The target is an Activator of Hsp90 ATPase homologue 1/2-like C-terminal domain-containing protein from *Legionella*.

Target sequence: MSTISHDRIINASCATVFKALTTAQGLRSWFTRQIQGSGQLGTDWILSFEDHPSFDWKIVSIDNEKSVIWKCIEGPGHSQGTEARFQLKASSNSQCTLTISHQGWNKDDPKFARCVDIWRTLMQHLQVYCETGIASPVYH

Starting nanobody, numbered sequentially along the chain: QVQLVESGGALVQPGGSLRLSCAASGFTVSGAPSRWYRQAPGKEREWVAGMMGVSGFRSYEDSVKGRFTISRDDARNTVYLQMNSLKPEDTAVYYCNVVTEGRYWGQGTQVTVSS

Predicted starting complex, target first:
Amino acid sequence: MSTISHDRIINASCATVFKALTTAQGLRSWFTRQIQGSGQLGTDWILSFEDHPSFDWKIVSIDNEKSVIWKCIEGPGHSQGTEARFQLKASSNSQCTLTISHQGWNKDDPKFARCVDIWRTLMQHLQVYCETGIASPVYH
Amino acid sequence: QVQLVESGGALVQPGGSLRLSCAASGFTVSGAPSRWYRQAPGKEREWVAGMMGVSGFRSYEDSVKGRFTISRDDARNTVYLQMNSLKPEDTAVYYCNVVTEGRYWGQGTQVTVSS
Repeated sequence: MSTISHDRIINASCATVFKALTTAQGLRSWFTRQIQGSGQLGTDWILSFEDHPSFDWKIVSIDNEKSVIWKCIEGPGHSQGTEARFQLKASSNSQCTLTISHQGWNKDDPKFARCVDIWRTLMQHLQVYCETGIASPVYH
Repeated sequence: QVQLVESGGALVQPGGSLRLSCAASGFTVSGAPSRWYRQAPGKEREWVAGMMGVSGFRSYEDSVKGRFTISRDDARNTVYLQMNSLKPEDTAVYYCNVVTEGRYWGQGTQVTVSS
């Protein structure tokens, strides 16, 4: 079992980072333009990409401004059943440390290495959006 | 009561066309993301095409892009896959998936592309 993990210090409040992770407008601003879902606990985010399989994420945990957990229901390779865990820790009213871990991968999954690179890119775009308000989703 | 039924699978020659239908009863396809998957003998199920429920955005696996078109007719409560320029490697059982309050799958329809 393998985990993709990234830490980032984001120069924005944890409220700002949390909103970017939990709203359709937020996800459209850093992840992909093609998002459907309400963001409510127990519901799904449906993410679509022009030439890739969709990622369906069930929202399985929300702790306001502290954490969000998504469980993969449908995705590339053998990603089904993996979890993306976002943890937020405020160091001030204007600085938030975000930890992303995408857990439960089989190390031999052919999509694992690609997903490592994708998460790195996604976190860069999330950080820029949270710090500047400028939307630049990775996928259109 | 809830049912999703694929139809339209057939034996066709390479270069031929087919339209698959996926008729829903007991729930509404309007606004619901829908997808087509396929599974050839001895292989894992693979994603073929998808359509977002609200925006209507359509996406395709690389090997079918330009040949296949996913669509939806809300009045008939049916999802379609138009398949053109069929190749032997398109031979598979095709499954429809619709996501609303639940996740629904059909039982599949066989497409065989052979001389």

Every structure and outcome described here is a model's prediction, and none has been measured.

In the first round, the M52L variant's affinity is estimated to be higher than that of the starting nanobody. Methionine in this CDR2 position lies against the target's I35, Q36, I46 and S48. Leucine trades Q36 for Q34, while the binder's S55 loses a hydrogen bond to that same Q34. Leucine is less flexible and may settle more readily against this partly hydrophobic patch. The variant becomes the incumbent.

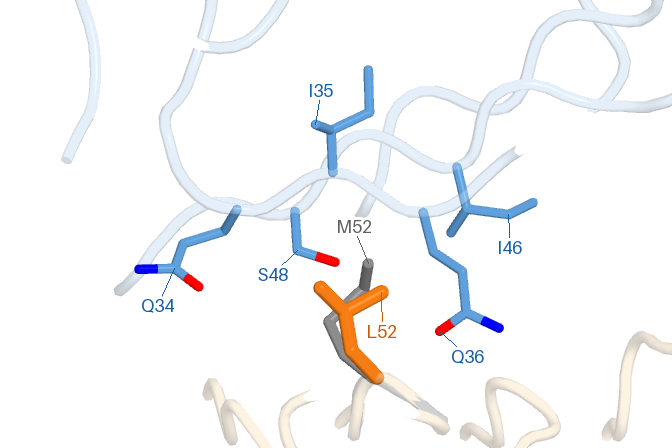
M52L beside the target's Q34, I35, Q36, I46 and S48, with the old side chain gray, the new one orange and target residues blue. Here and below, any dashes link polar atoms that lie close in one sampled model; the text follows the consensus of the predictions, so the two can differ.

The next substitution, F57M in CDR2, lowers predicted affinity sharply. Phenylalanine covers the target's Q34, S48, F49 and E50, whereas methionine misses E50. The binder's S59 also leaves E50, and its L52 leaves the target's I35 and I46, although S55 regains its hydrogen bond. The flat ring probably braces its neighbors as well as making contacts of its own. F57 stays.

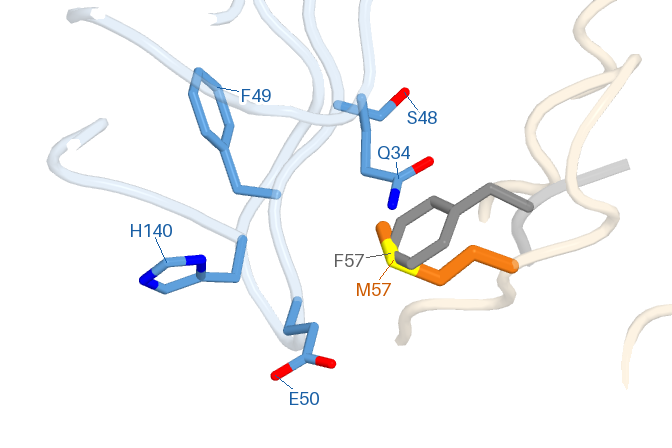
F57M with the target's Q34, S48, F49, E50 and H140.

Together, G31N and R35I in CDR1 and V54W in CDR2 appear in the model to compromise binding severely. In the incumbent, the backbones of G31 and V54 hydrogen-bond to the target's Q36, and R35 forms a hydrogen bond with the target's S54 and a salt bridge with its D56. Isoleucine can supply neither of arginine's bonds, but the variant has no reliable pose and no single substitution can be blamed. None is kept.

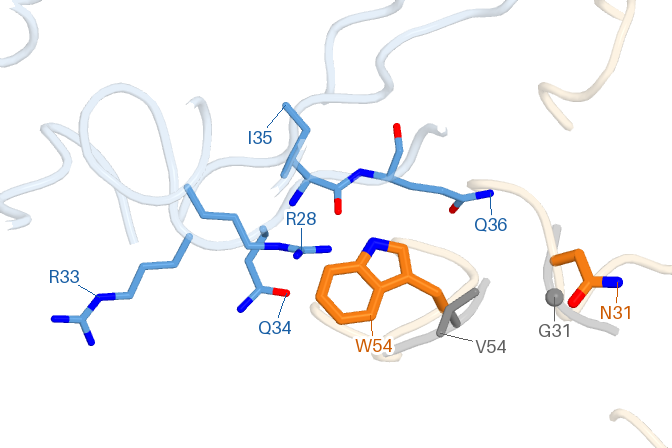
V54W and G31N near the target's R28, R33, Q34, I35 and Q36.

Should R103N be adopted in CDR3, the target is predicted to be held far more weakly. Arginine forms salt bridges with the target's D44 and D56 and rests against D56 and I73. Asparagine manages only a hydrogen bond to D44. The pose shifts, bringing some new contacts but separating the binder's G31, P33 and R35 from the target's Q36, I46 and S54, respectively. Asparagine seems too short to cover D56 and I73, and R103 remains.

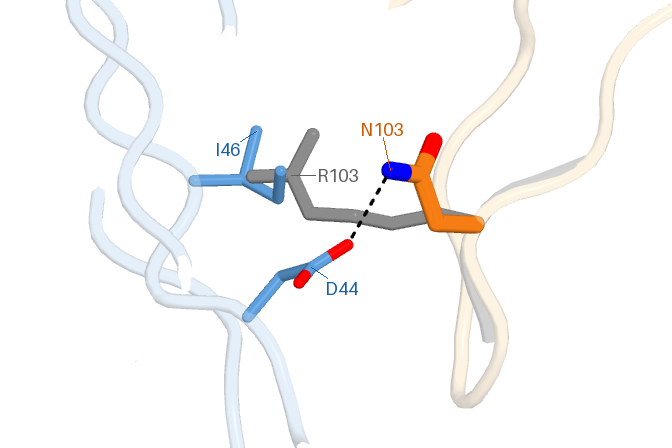
R103N with the target's D44 and I46, the old binder superimposed on the new pose.

With V54E, the binder is expected to bind more tightly. Glutamate, like valine, lies against the target's Q36 and hydrogen-bonds to it through the backbone. Elsewhere, the binder's E44 loses contact with the target's H78, so the contacts do not explain the gain. E54 joins L52 in the incumbent.

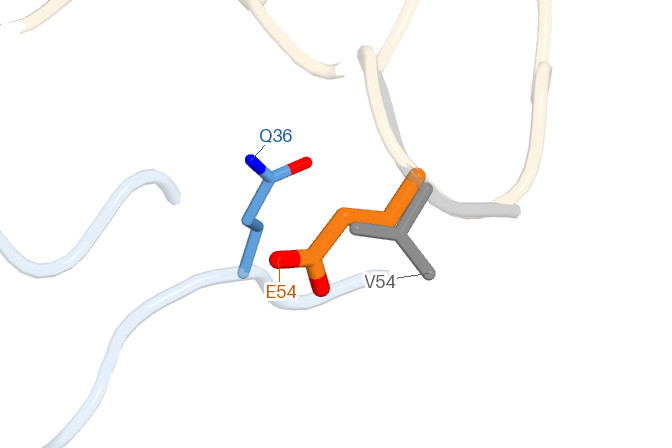
V54E beside the target's Q36.

The G53H variant's affinity is estimated to be far below the incumbent's. This CDR2 glycine makes a backbone hydrogen bond to the target's Q36, which histidine merely grazes. The binder's E54 gains a salt bridge with the target's R28, and S55 a hydrogen bond to the target's Q34, without making up the loss. Glycine's small size and backbone freedom probably let the loop approach Q36 closely. G53 is retained.

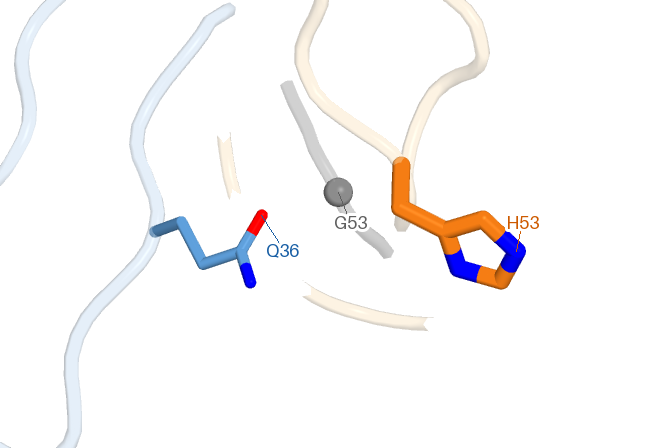
G53H beside the target's Q36.

R58K, also in CDR2, leaves predicted affinity about unchanged. Arginine has no persistent contact with the target, and lysine only brushes its E50. A swap that preserves charge at the margin of the interface plausibly matters little. The incumbent keeps R58.

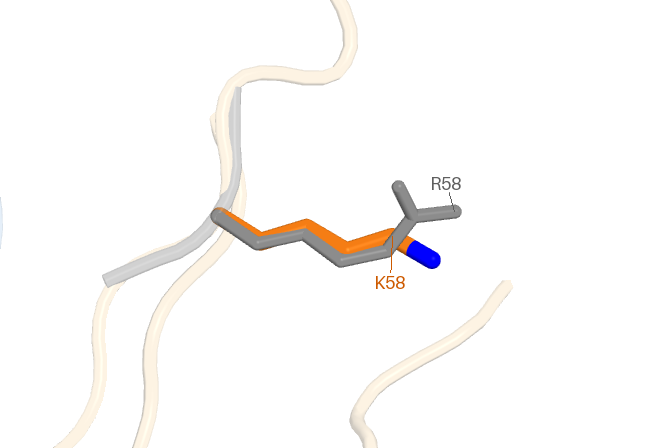
R58K, with no target residue near enough to be drawn.

In the following round, S59D appears to compromise modelled binding heavily. This CDR2 serine sits against the target's E50 and hydrogen-bonds to the backbone of its F49. With aspartate, the complex cannot be placed with confidence. A likely cause is repulsion, since a carboxylate here would face the target's acidic E50 and D51. Serine stays.

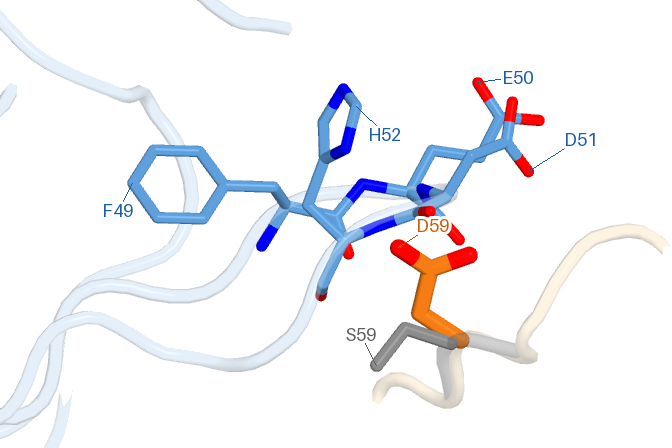
S59D with the target's F49, E50, D51 and H52, the variant superimposed on the earlier design's pose.

Should E54T be adopted, the computed hold on the target will be weaker. Threonine preserves both contacts with the target's Q36 and even adds a hydrogen bond to it, while the binder's S59 loses its bond to the target's F49 backbone. An extra hydrogen bond thus guarantees nothing. Threonine and valine are both uncharged and β-branched, so glutamate's charge or shape may be its advantage over them. E54 is kept.

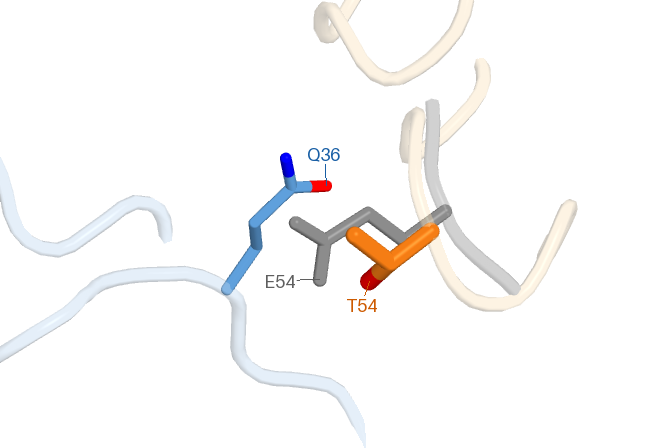
E54T beside the target's Q36.

With S55R in CDR2, the binder is expected to bind much less tightly. Serine hardly reaches the target's Q34. Arginine hydrogen-bonds to it, but also presses against the target's R28 and brings positive charge close to both R28 and R33. The backbone hydrogen bond between the binder's Y60 and the target's E50 disappears too. Repulsion probably outweighs the new contacts, and the substitution is dropped.

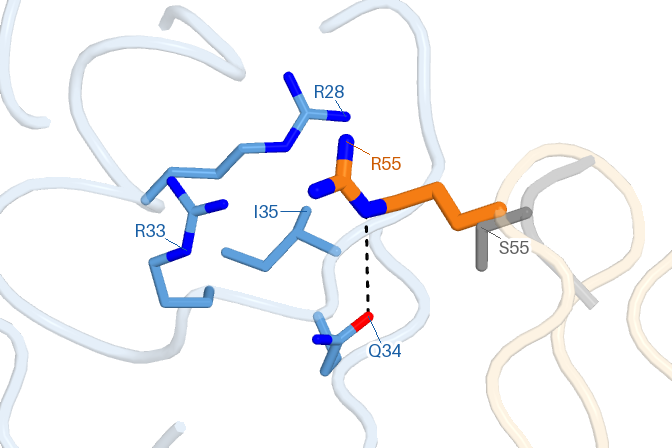
S55R among the target's R28, R33, Q34 and I35.

The variant combining S55I, F57W and V99A has an estimated affinity far lower than the incumbent's. I55 settles on the target's Q34, and A99 in CDR3 on its I46. Tryptophan, however, keeps only the target's E50 among phenylalanine's four partners, and the binder's L52 again loses the target's I35 and I46. The echo of F57M suggests a poor fit at position 57, though this round does not isolate it. The incumbent stands.

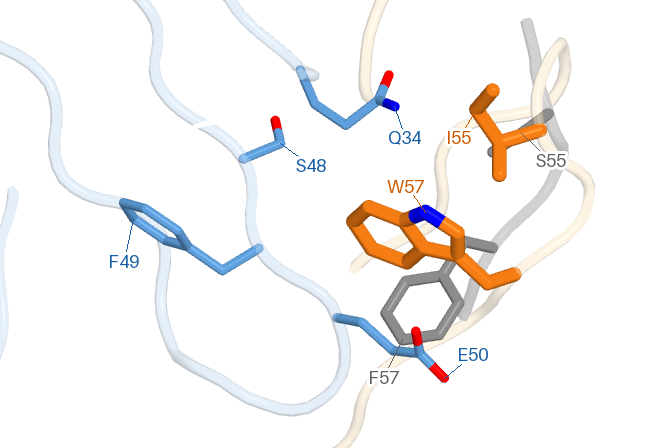
F57W and S55I with the target's Q34, S48, F49 and E50, the old binder superimposed on the new pose.

L52I reduces predicted affinity steeply. Isoleucine still meets the target's Q34, I35 and S48 but misses I46, and the binder's E54 loses its backbone hydrogen bond to the target's Q36. Leucine and methionine both reach I46, so branching next to the backbone is probably the wrong shape here, however hydrophobic the side chain. L52 remains.

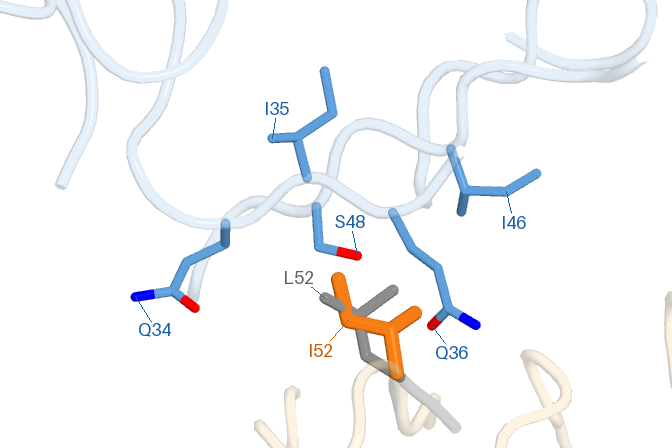
L52I against the target's Q34, I35, Q36, I46 and S48.

Made together, S55T, G102N and R103Y appear in the model to boost binding. T55, like serine, only skims the target's Q34, and CDR3 position 102 has no lasting contact before or after. Tyrosine gives up both of arginine's salt bridges, but hydrogen-bonds to the target's D56 and still covers D56 and I73. Set beside R103N, this suggests that reach and packing matter more than charge, although the gain cannot be credited to one substitution. All three enter the incumbent.

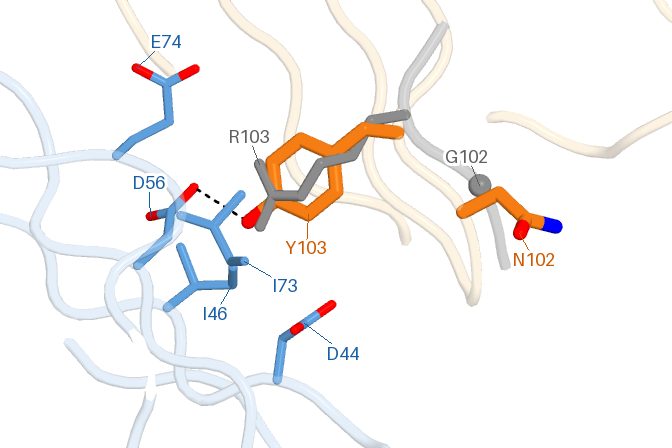
R103Y and G102N near the target's D44, I46, D56, I73 and E74.

Should P33A, L52M and T55E be adopted, the target is expected to be held more weakly. In CDR1, proline's packing against the target's Q36 and I46 gives way to a backbone hydrogen bond from alanine to Q36. M52 adds a contact with Q36, and E55 makes no sustained contact. The binder's V99 gains a backbone bond to Q36, but G31, G53 and E54 all lose theirs. That rearrangement may account for the decline, though its source is not isolated. The set is discarded.

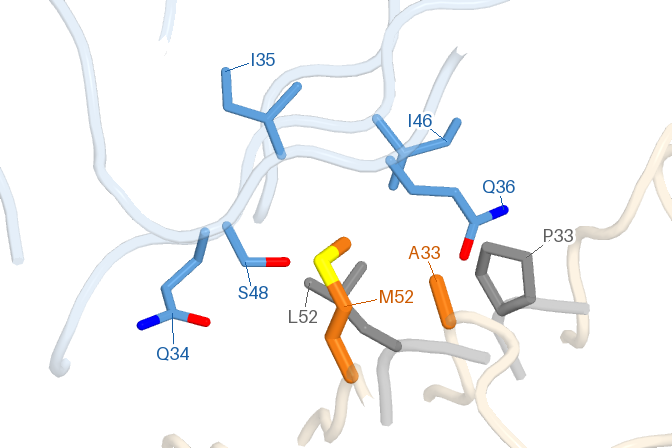
L52M and P33A with the target's Q34, I35, Q36, I46 and S48.

With P33Q, G53R and S59D, the binder is expected to bind far less tightly, and no dependable pose emerges. The substitutions remove the proline lying on the target's Q36 and I46 and the glycine bonded to Q36, and again put an acid at the position facing the target's E50. S59D alone already leaves the pose uncertain, so the effects of the other two cannot be read. None is carried forward.

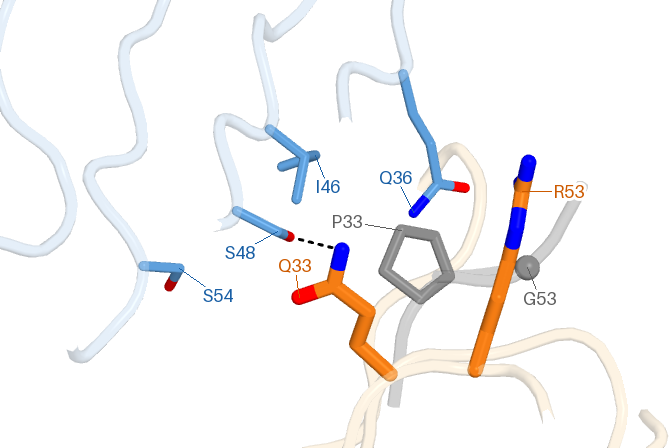
P33Q and G53R near the target's Q36, I46, S48 and S54.

The best design overall carries M52L, V54E, S55T, G102N and R103Y. It is predicted to bind far better than the starting nanobody, with a confidently modelled interface.

Final sequence: QVQLVESGGALVQPGGSLRLSCAASGFTVSGAPSRWYRQAPGKEREWVAGMLGETGFRSYEDSVKGRFTISRDDARNTVYLQMNSLKPEDTAVYYCNVVTENYYWGQGTQVTVSS

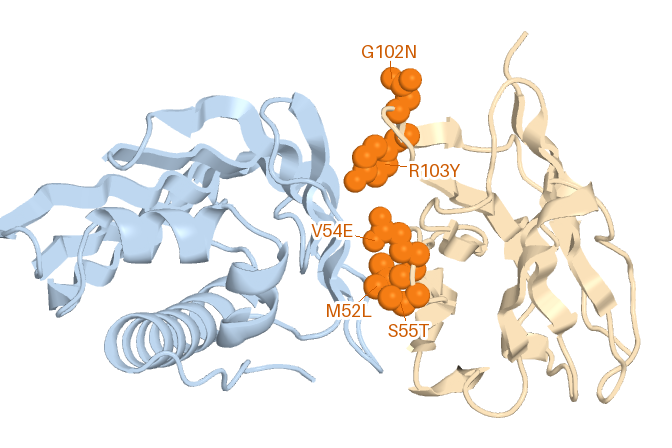
The final complex, with the target pale blue, the binder pale orange and the side chains that differ from the start shown as orange spheres.

The predictions favor a binder that fits closely over the target's strand residues Q34 to Q36, I46 and S48. Leucine at 52 and phenylalanine at 57 provide much of the packing, helped by P33, while the backbones of G31, G53 and E54 hydrogen-bond to the target's Q36. Glutamate is the preferred side chain at 54. Position 103 appears to need a large residue, such as tyrosine or arginine, that covers the target's D56 and I73 and offers D56 a polar partner. The binder's R35, R45 and K65 form salt bridges with the target's D56, E74 and E50, respectively, and W47 lies on the target's D51 to P53, though none of these four is tested alone.

Small, neutral, polar residues suit binder positions 55 and 59, and 58 accepts arginine or lysine. The predictions argue against positive charge at 55, near the target's R28 and R33, and negative charge at 59, near its E50 and D51. They also disfavor β-branching at 52, bulk at 53, replacing the phenylalanine at 57 and a short side chain at 103.